Researcher: The target is a phage transcriptional regulator from Enterobacterales, possibly a single domain of it: MKHPAVERAIQIAGSQKSLAVAIGRPQSLISSWLNCKKKVSAKSVPEIVDLTNGEVLAHELRPDLPRVFPAPKD

The starting antibody Fv, with heavy (H:) and light (L:) chains each numbered sequentially, is: VH: EVQLVESGGGLVRPGRSLRLSCTVSGFTFKDYYASWVRQAPGKGLEWISFIRSFRLRGTKEYAASVKGRFTISRDDSKNIAYLQMNSLKTEDTAVYYCTRNPIPSRGKYSDNSREVWGQGTTVTVSS VL: DIQMTQSPSSLSASVGDRVTITCRTSQDINKFFAWYQQKPGKAPKLLIFDATTLQTGVPSRFSGSGSGTVFTLTISSLQPEDFAAYYCQQRNDFPRTFGQGTRLEIK

Modeller: However plausible they look, all the structures and binding effects here are computed, not measured.

Researcher: What does L:Phe94→Tyr do in the first round?

Modeller: The predicted effect is strongly negative. In CDR-L3, the phenylalanine rests against the target's Gly14 and Ser15, whereas the tyrosine variant cannot be placed reliably. Perhaps this spot has no room or partner for the added hydroxyl.

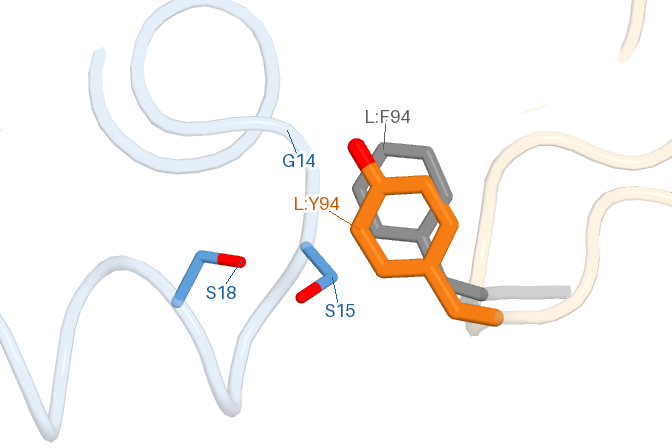
L:Phe94→Tyr near Gly14, Ser15 and Ser18, with the old side chain gray, the new one orange and target residues blue. Only one of the repeated predictions is pictured each time, with dashes for its possible hydrogen bonds; only those that persist from model to model count as bonds in the text.

Researcher: What about L:Asp28→Trp + L:Phe32→Trp + L:Arg91→Met?

Modeller: Computed binding drops sharply, and the pose becomes uncertain. In CDR-L1, L:Phe32 lies against the target's helical Glu7, Ile10 and Gln11, while L:Asp28 makes no lasting contact. L:Arg91 in CDR-L3 only grazes Gly14. Tryptophan might crowd the helix, but the mutations cannot be judged separately.

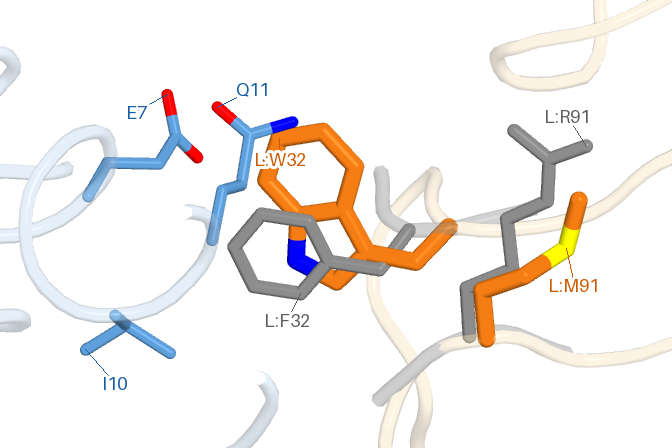
L:Phe32→Trp and L:Arg91→Met, with target Glu7, Ile10 and Gln11.

Researcher: And L:Phe32→Gly alone?

Modeller: It is computed to be highly unfavorable, leaving no dependable binding mode. Glycine removes the ring that covers Glu7, Ile10 and Gln11, so that packing probably helps anchor the antibody.

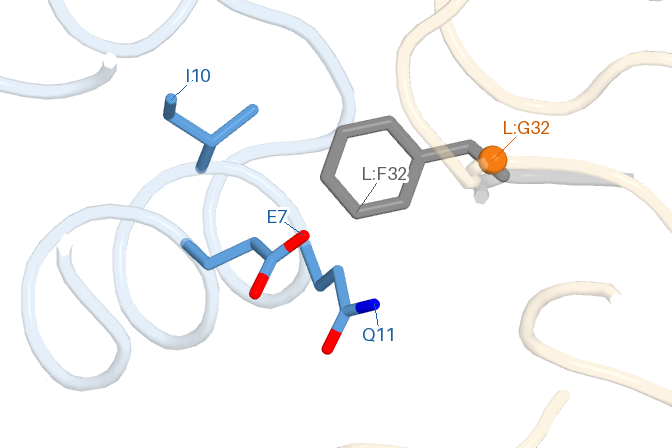
L:Phe32→Gly beside target Glu7, Ile10 and Gln11.

Researcher: How does H:Tyr33→Lys + H:Pro104→Gly + L:Arg96→Asn fare?

Modeller: It underperforms badly in silico. In the template, our best design so far, H:Tyr33 of CDR-H1 and L:Arg96 of CDR-L3 hydrogen-bond to the target backbone at Ile12 and Gly14, respectively. H:Pro104 of CDR-H3 sits against Gln11 and Ile12. The variant has no trustworthy pose to show which change matters.

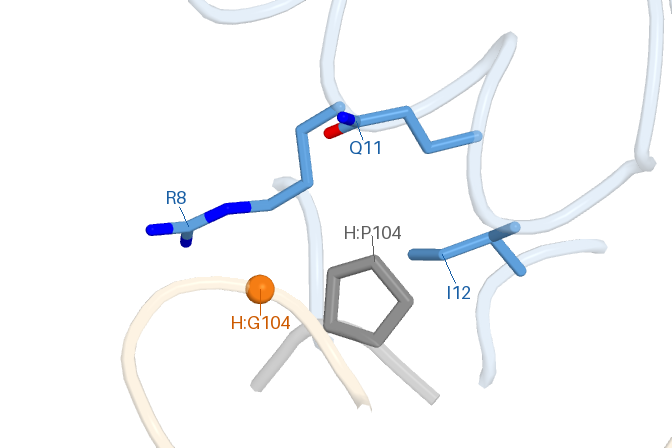
H:Pro104→Gly with target Arg8, Gln11 and Ile12, the variant overlaid on the earlier design's pose.

Researcher: Take H:Ile103→Tyr + H:Pro104→Ala + H:Ser105→Gly, all in CDR-H3.

Modeller: Computed binding goes down. Where isoleucine skims Ile12, tyrosine instead meets and hydrogen-bonds to the target's Glu55. But alanine only brushes Arg8, Gln11 and Ile12, and position 105 stays marginal. Losing proline's packing and rigidity may outweigh the new bond, though nothing isolates that.

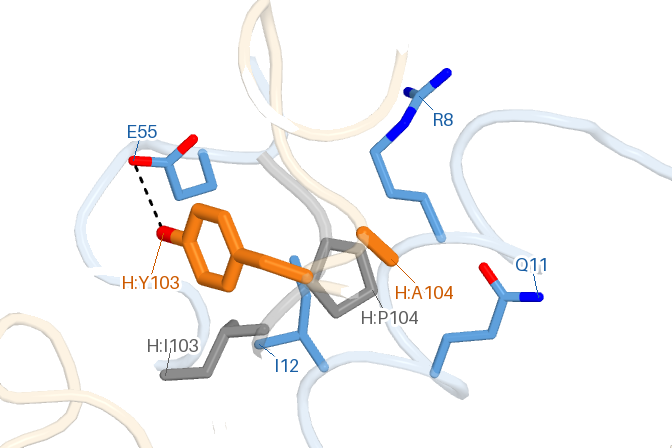
H:Pro104→Ala and H:Ile103→Tyr, with target Arg8, Gln11, Ile12 and Glu55.

Researcher: What happens with H:Pro102→Tyr in the same loop?

Modeller: The predicted effect is positive, and this becomes the template. Neither residue touches the target consistently. Elsewhere, H:Arg55 loses its salt bridge to Glu55 and H:Leu56 its packing with Ile12. The contacts don't explain the gain; a change in loop shape is one possibility.

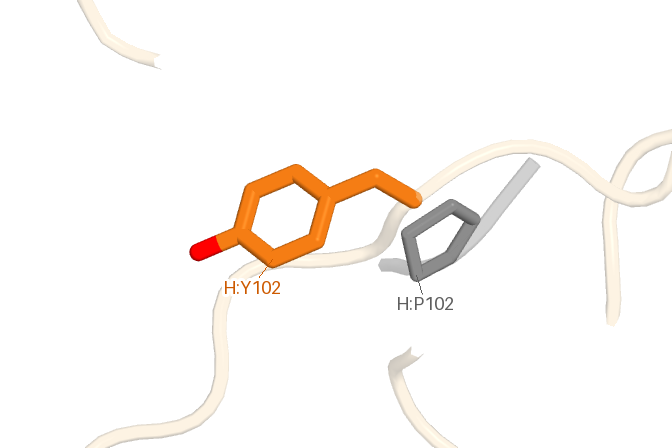
H:Pro102→Tyr, with no target residue near enough to draw.

Researcher: Next is H:Ser105→Asn.

Modeller: That is predicted to be neutral, so serine stays. Both small polar side chains just graze the target's Glu55. H:Arg55 gains a hydrogen bond to the Asp50 backbone, without evident benefit.

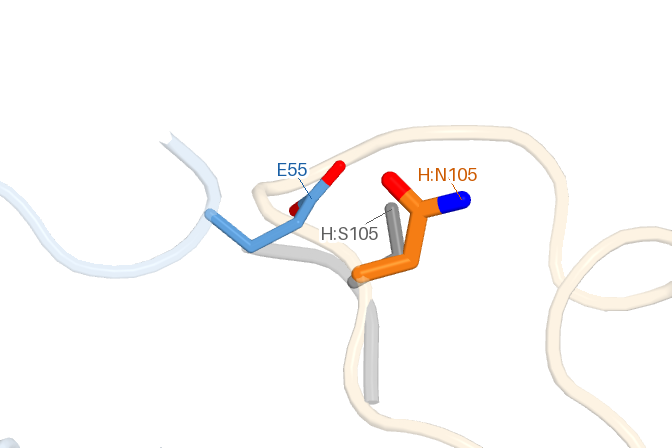
H:Ser105→Asn beside target Glu55.

Researcher: What about L:Asn30→Tyr in CDR-L1?

Modeller: It underperforms in silico. Asparagine hydrogen-bonds to the target's Lys2. Tyrosine trades that bond for one to Glu7 and leans against both residues. The compact amide may simply suit Lys2 better, despite the ring's broader contact.

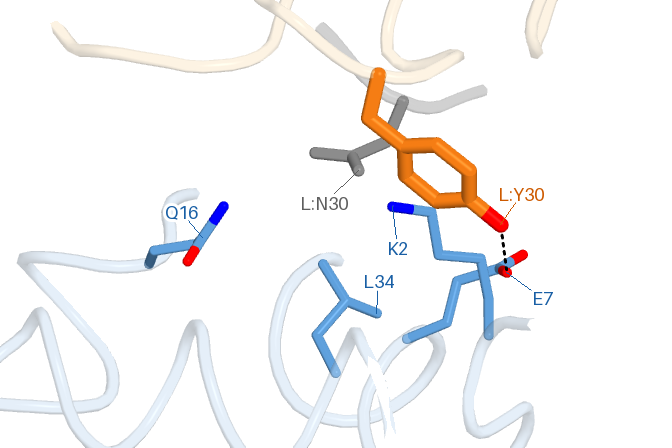
L:Asn30→Tyr with target Lys2, Glu7, Gln16 and Leu34.

Researcher: And H:Arg55→Asn + L:Gln55→Glu + L:Arg91→Lys?

Modeller: Computed binding goes up, and all three enter the template. In CDR-H2, arginine's packing with the target's Asn53 gives way to asparagine's light touch on Leu51 and Asn53. Position L:55 in CDR-L2 has no stable contact either way, and L:91 still only skims Gly14. These contacts offer no clear cause, and no single mutation can take the credit.

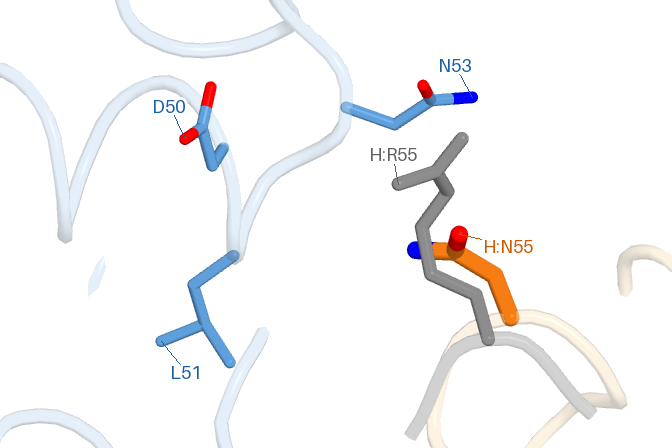
H:Arg55→Asn with target Asp50, Leu51 and Asn53.

Researcher: How does L:Asn30→Tyr do on this template?

Modeller: It is again computed to be unfavorable. Tyrosine makes the same trade, lying against Lys2 and Glu7 and bonding to Glu7 rather than Lys2. H:Asn55 also gains a hydrogen bond to the Leu51 backbone, but that is not enough. The preference for asparagine holds in both backgrounds.

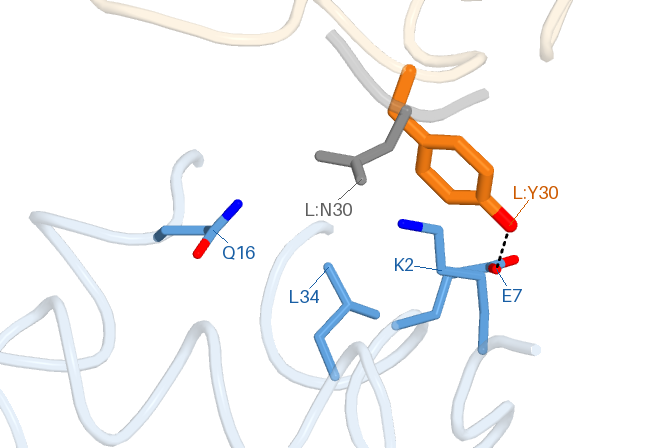
L:Asn30→Tyr on the updated template, with target Lys2, Glu7, Gln16 and Leu34.

Researcher: What does H:Tyr33→Asn give?

Modeller: It outperforms the template in silico and replaces it. Asparagine keeps the hydrogen bond to the target's Ile12 backbone while giving up the ring's packing there. H:Leu56 now settles against Ile12 and Ala13, and H:Asn55 bonds to the Asp50 backbone, although H:Arg106 loses its backbone hydrogen bond with Glu55. The smaller side chain plausibly lets CDR-H2 fit more closely.

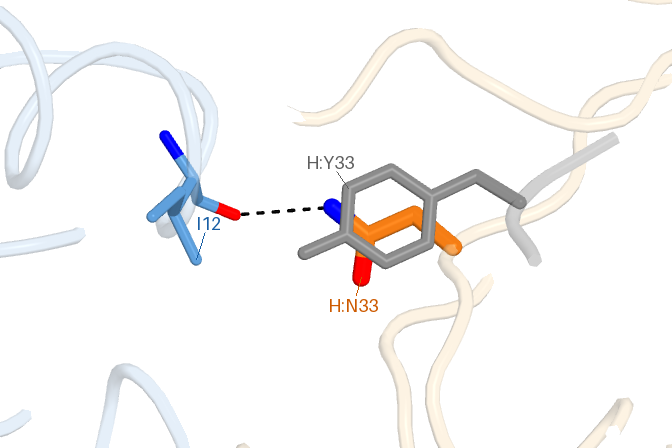
H:Tyr33→Asn beside target Ile12.

Researcher: Consider H:Tyr102→Gly + H:Arg106→Gly + L:Phe32→Ile.

Modeller: The set is predicted to be severely deleterious, and its placement is unreliable. It removes H:Tyr102, now brushing the target's Gln11, and H:Arg106, which bonds to the Gly54 backbone and lies along Glu55 and Leu57. The L:Phe32 ring goes too. Lost packing and a floppier CDR-H3 could both contribute.

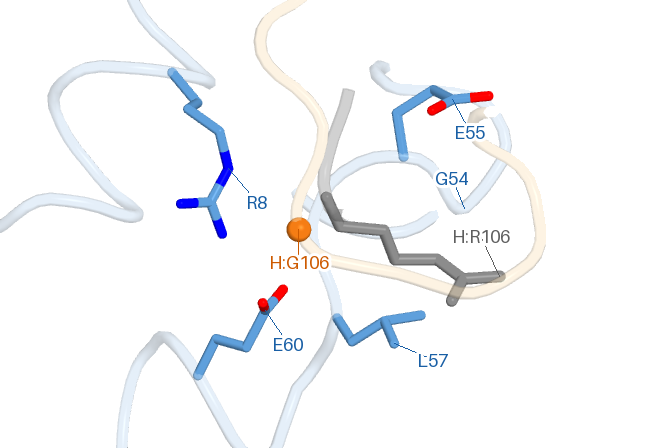
H:Arg106→Gly with target Arg8, Gly54, Glu55, Leu57 and Glu60.

Researcher: What about H:Leu56→Tyr in CDR-H2?

Modeller: Computed binding falls steeply. Tyrosine meets the same nonpolar target residues as leucine: Ile12, Ala13 and Leu51. Yet H:Asn55 loses its bond to Asp50, H:Ile103 its packing with Glu55, and H:Pro104 its packing with Ile12. H:Tyr102 gains contact with Gln11 and H:Arg106 bonds to the Glu55 backbone, but that arginine also nears the like-charged Arg8. The larger ring seems to push neighboring loops out of position.

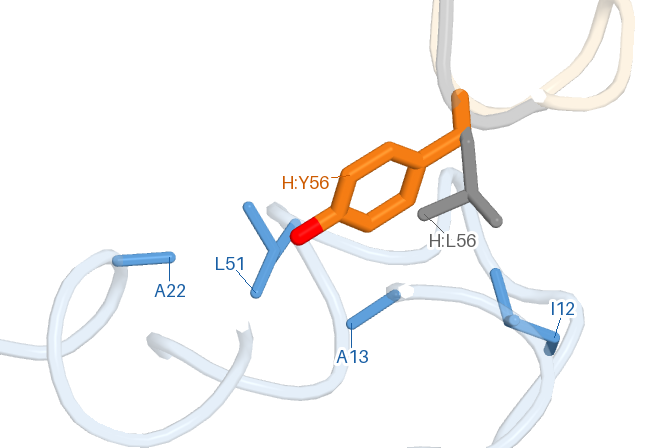
H:Leu56→Tyr with target Ile12, Ala13, Ala22 and Leu51, the old binder overlaid on the new pose.

Researcher: And H:Phe50→His + L:Asn30→Leu + L:Phe94→Lys?

Modeller: The predicted effect is heavily negative, with no convincing pose. H:Phe50 in CDR-H2 only grazes the target's Gly14. However, leucine cannot make L:Asn30's side-chain bond to Lys2, and lysine puts a charge where L:Phe94 covers Gly14 and Ser15. Either could hurt, but their shares are unknown.

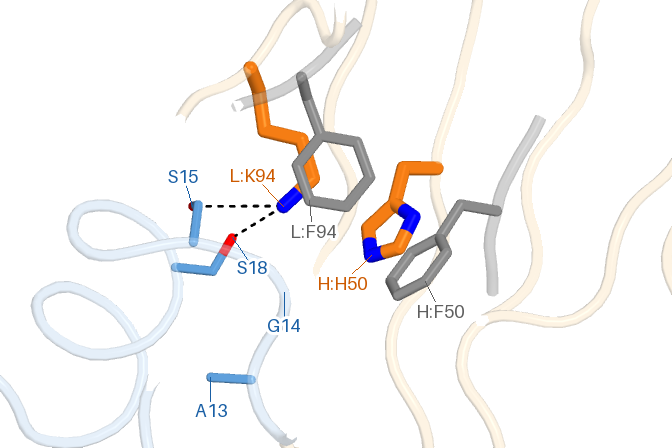
L:Phe94→Lys and H:Phe50→His, with target Ala13, Gly14, Ser15 and Ser18.

Researcher: What comes of H:Arg106→Asn?

Modeller: Computed binding is essentially unchanged, and the template keeps arginine. Its contacts with the target's Gly54, Glu55 and Leu57 give way to asparagine's packing with Arg8 and Glu60 and a hydrogen bond to Glu60. A positive charge appears unnecessary at this CDR-H3 position.

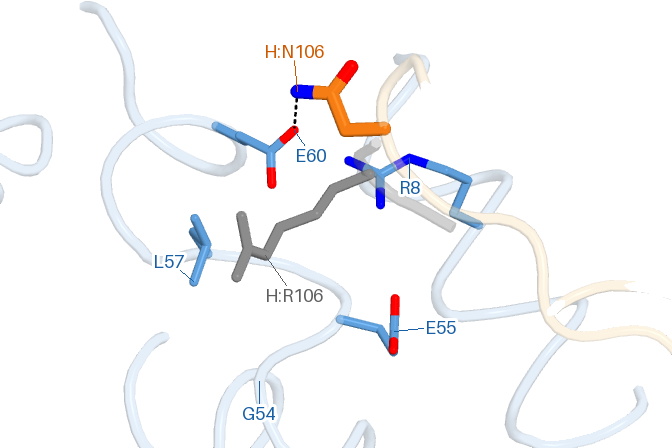
H:Arg106→Asn with target Arg8, Gly54, Glu55, Leu57 and Glu60.

Researcher: How about H:Ser105→Val + L:Asp93→Glu + L:Arg96→Lys?

Modeller: It underperforms by a wide margin in silico. H:Ser105 now hydrogen-bonds to the target's Glu55, whereas valine, lacking a hydroxyl, just brushes Arg8 and Glu55. In CDR-L3, position 93 still skims Ser15, and lysine keeps the Gly14 backbone bond. H:Ile103 loses its packing with Ile12, and H:Arg106 swaps its Gly54 bond for a salt bridge with Glu60. A disturbed CDR-H3 is a possible cause, though valine is not examined alone.

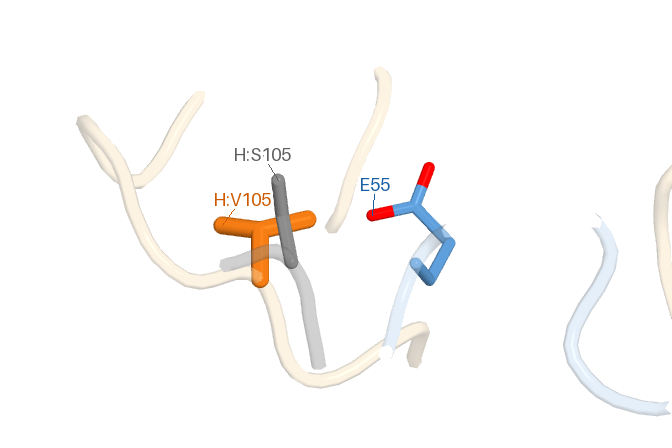
H:Ser105→Val beside target Glu55.

Researcher: And L:Arg96→Tyr?

Modeller: The mutation is predicted to be neutral and is not carried forward. Tyrosine preserves the hydrogen bond to the target's Gly14 backbone and adds packing there. Quite different side chains can apparently serve as the donor.

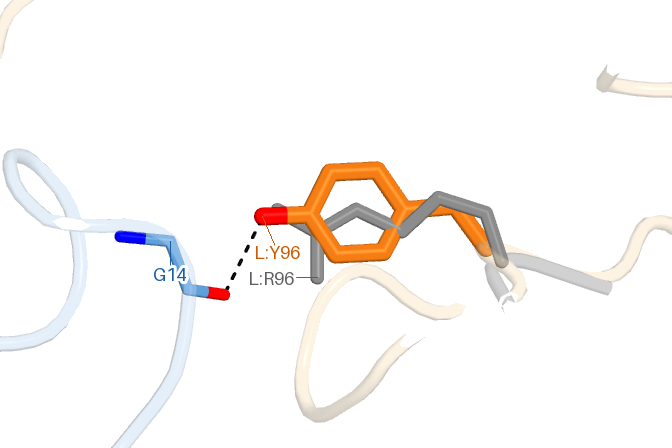
L:Arg96→Tyr beside target Gly14.

Researcher: Which design is best overall?

Modeller: It is the template carrying H:Tyr33→Asn + H:Arg55→Asn + H:Pro102→Tyr + L:Gln55→Glu + L:Arg91→Lys. Its computed binding is far above that of the starting antibody, and its interface is modelled with confidence: VH: EVQLVESGGGLVRPGRSLRLSCTVSGFTFKDYNASWVRQAPGKGLEWISFIRSFNLRGTKEYAASVKGRFTISRDDSKNIAYLQMNSLKTEDTAVYYCTRNYIPSRGKYSDNSREVWGQGTTVTVSS VL: DIQMTQSPSSLSASVGDRVTITCRTSQDINKFFAWYQQKPGKAPKLLIFDATTLETGVPSRFSGSGSGTVFTLTISSLQPEDFAAYYCQQKNDFPRTFGQGTRLEIK

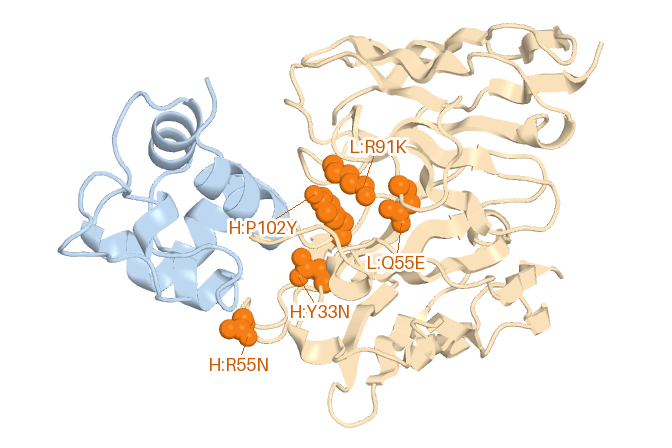
The whole final complex, with the target pale blue, the binder pale orange and side chains that differ from the start as orange spheres.

Researcher: What does this target want from a binder?

Modeller: The predictions favor a close fit along the target's Glu7 to Ser15. That means phenylalanine at L:32 against the helix and at L:94 over Gly14 and Ser15, with leucine at H:56 against Ile12, Ala13 and Leu51. H:Ile103 and H:Pro104 also cover Ile12, though neither is varied alone.

Around that packing, they favor hydrogen-bond donors facing the target backbone: a compact asparagine at H:33 for Ile12, and arginine or tyrosine at L:96 for Gly14. Small polar residues at L:30 and H:105 reach Lys2 and Glu55, while H:106 accepts arginine or asparagine. The model also keeps H:Arg52 bonded to Ala13 and Ser18, L:Lys31 paired with Glu7, and L:Asp50 bonded to Gln11, although no round tests them.

Tyrosine at H:102 is favored for reasons the contacts leave open. The predictions argue against tyrosine at L:30, L:94 or H:56, against stripping the ring from L:32, and against assuming that extra contact means better binding.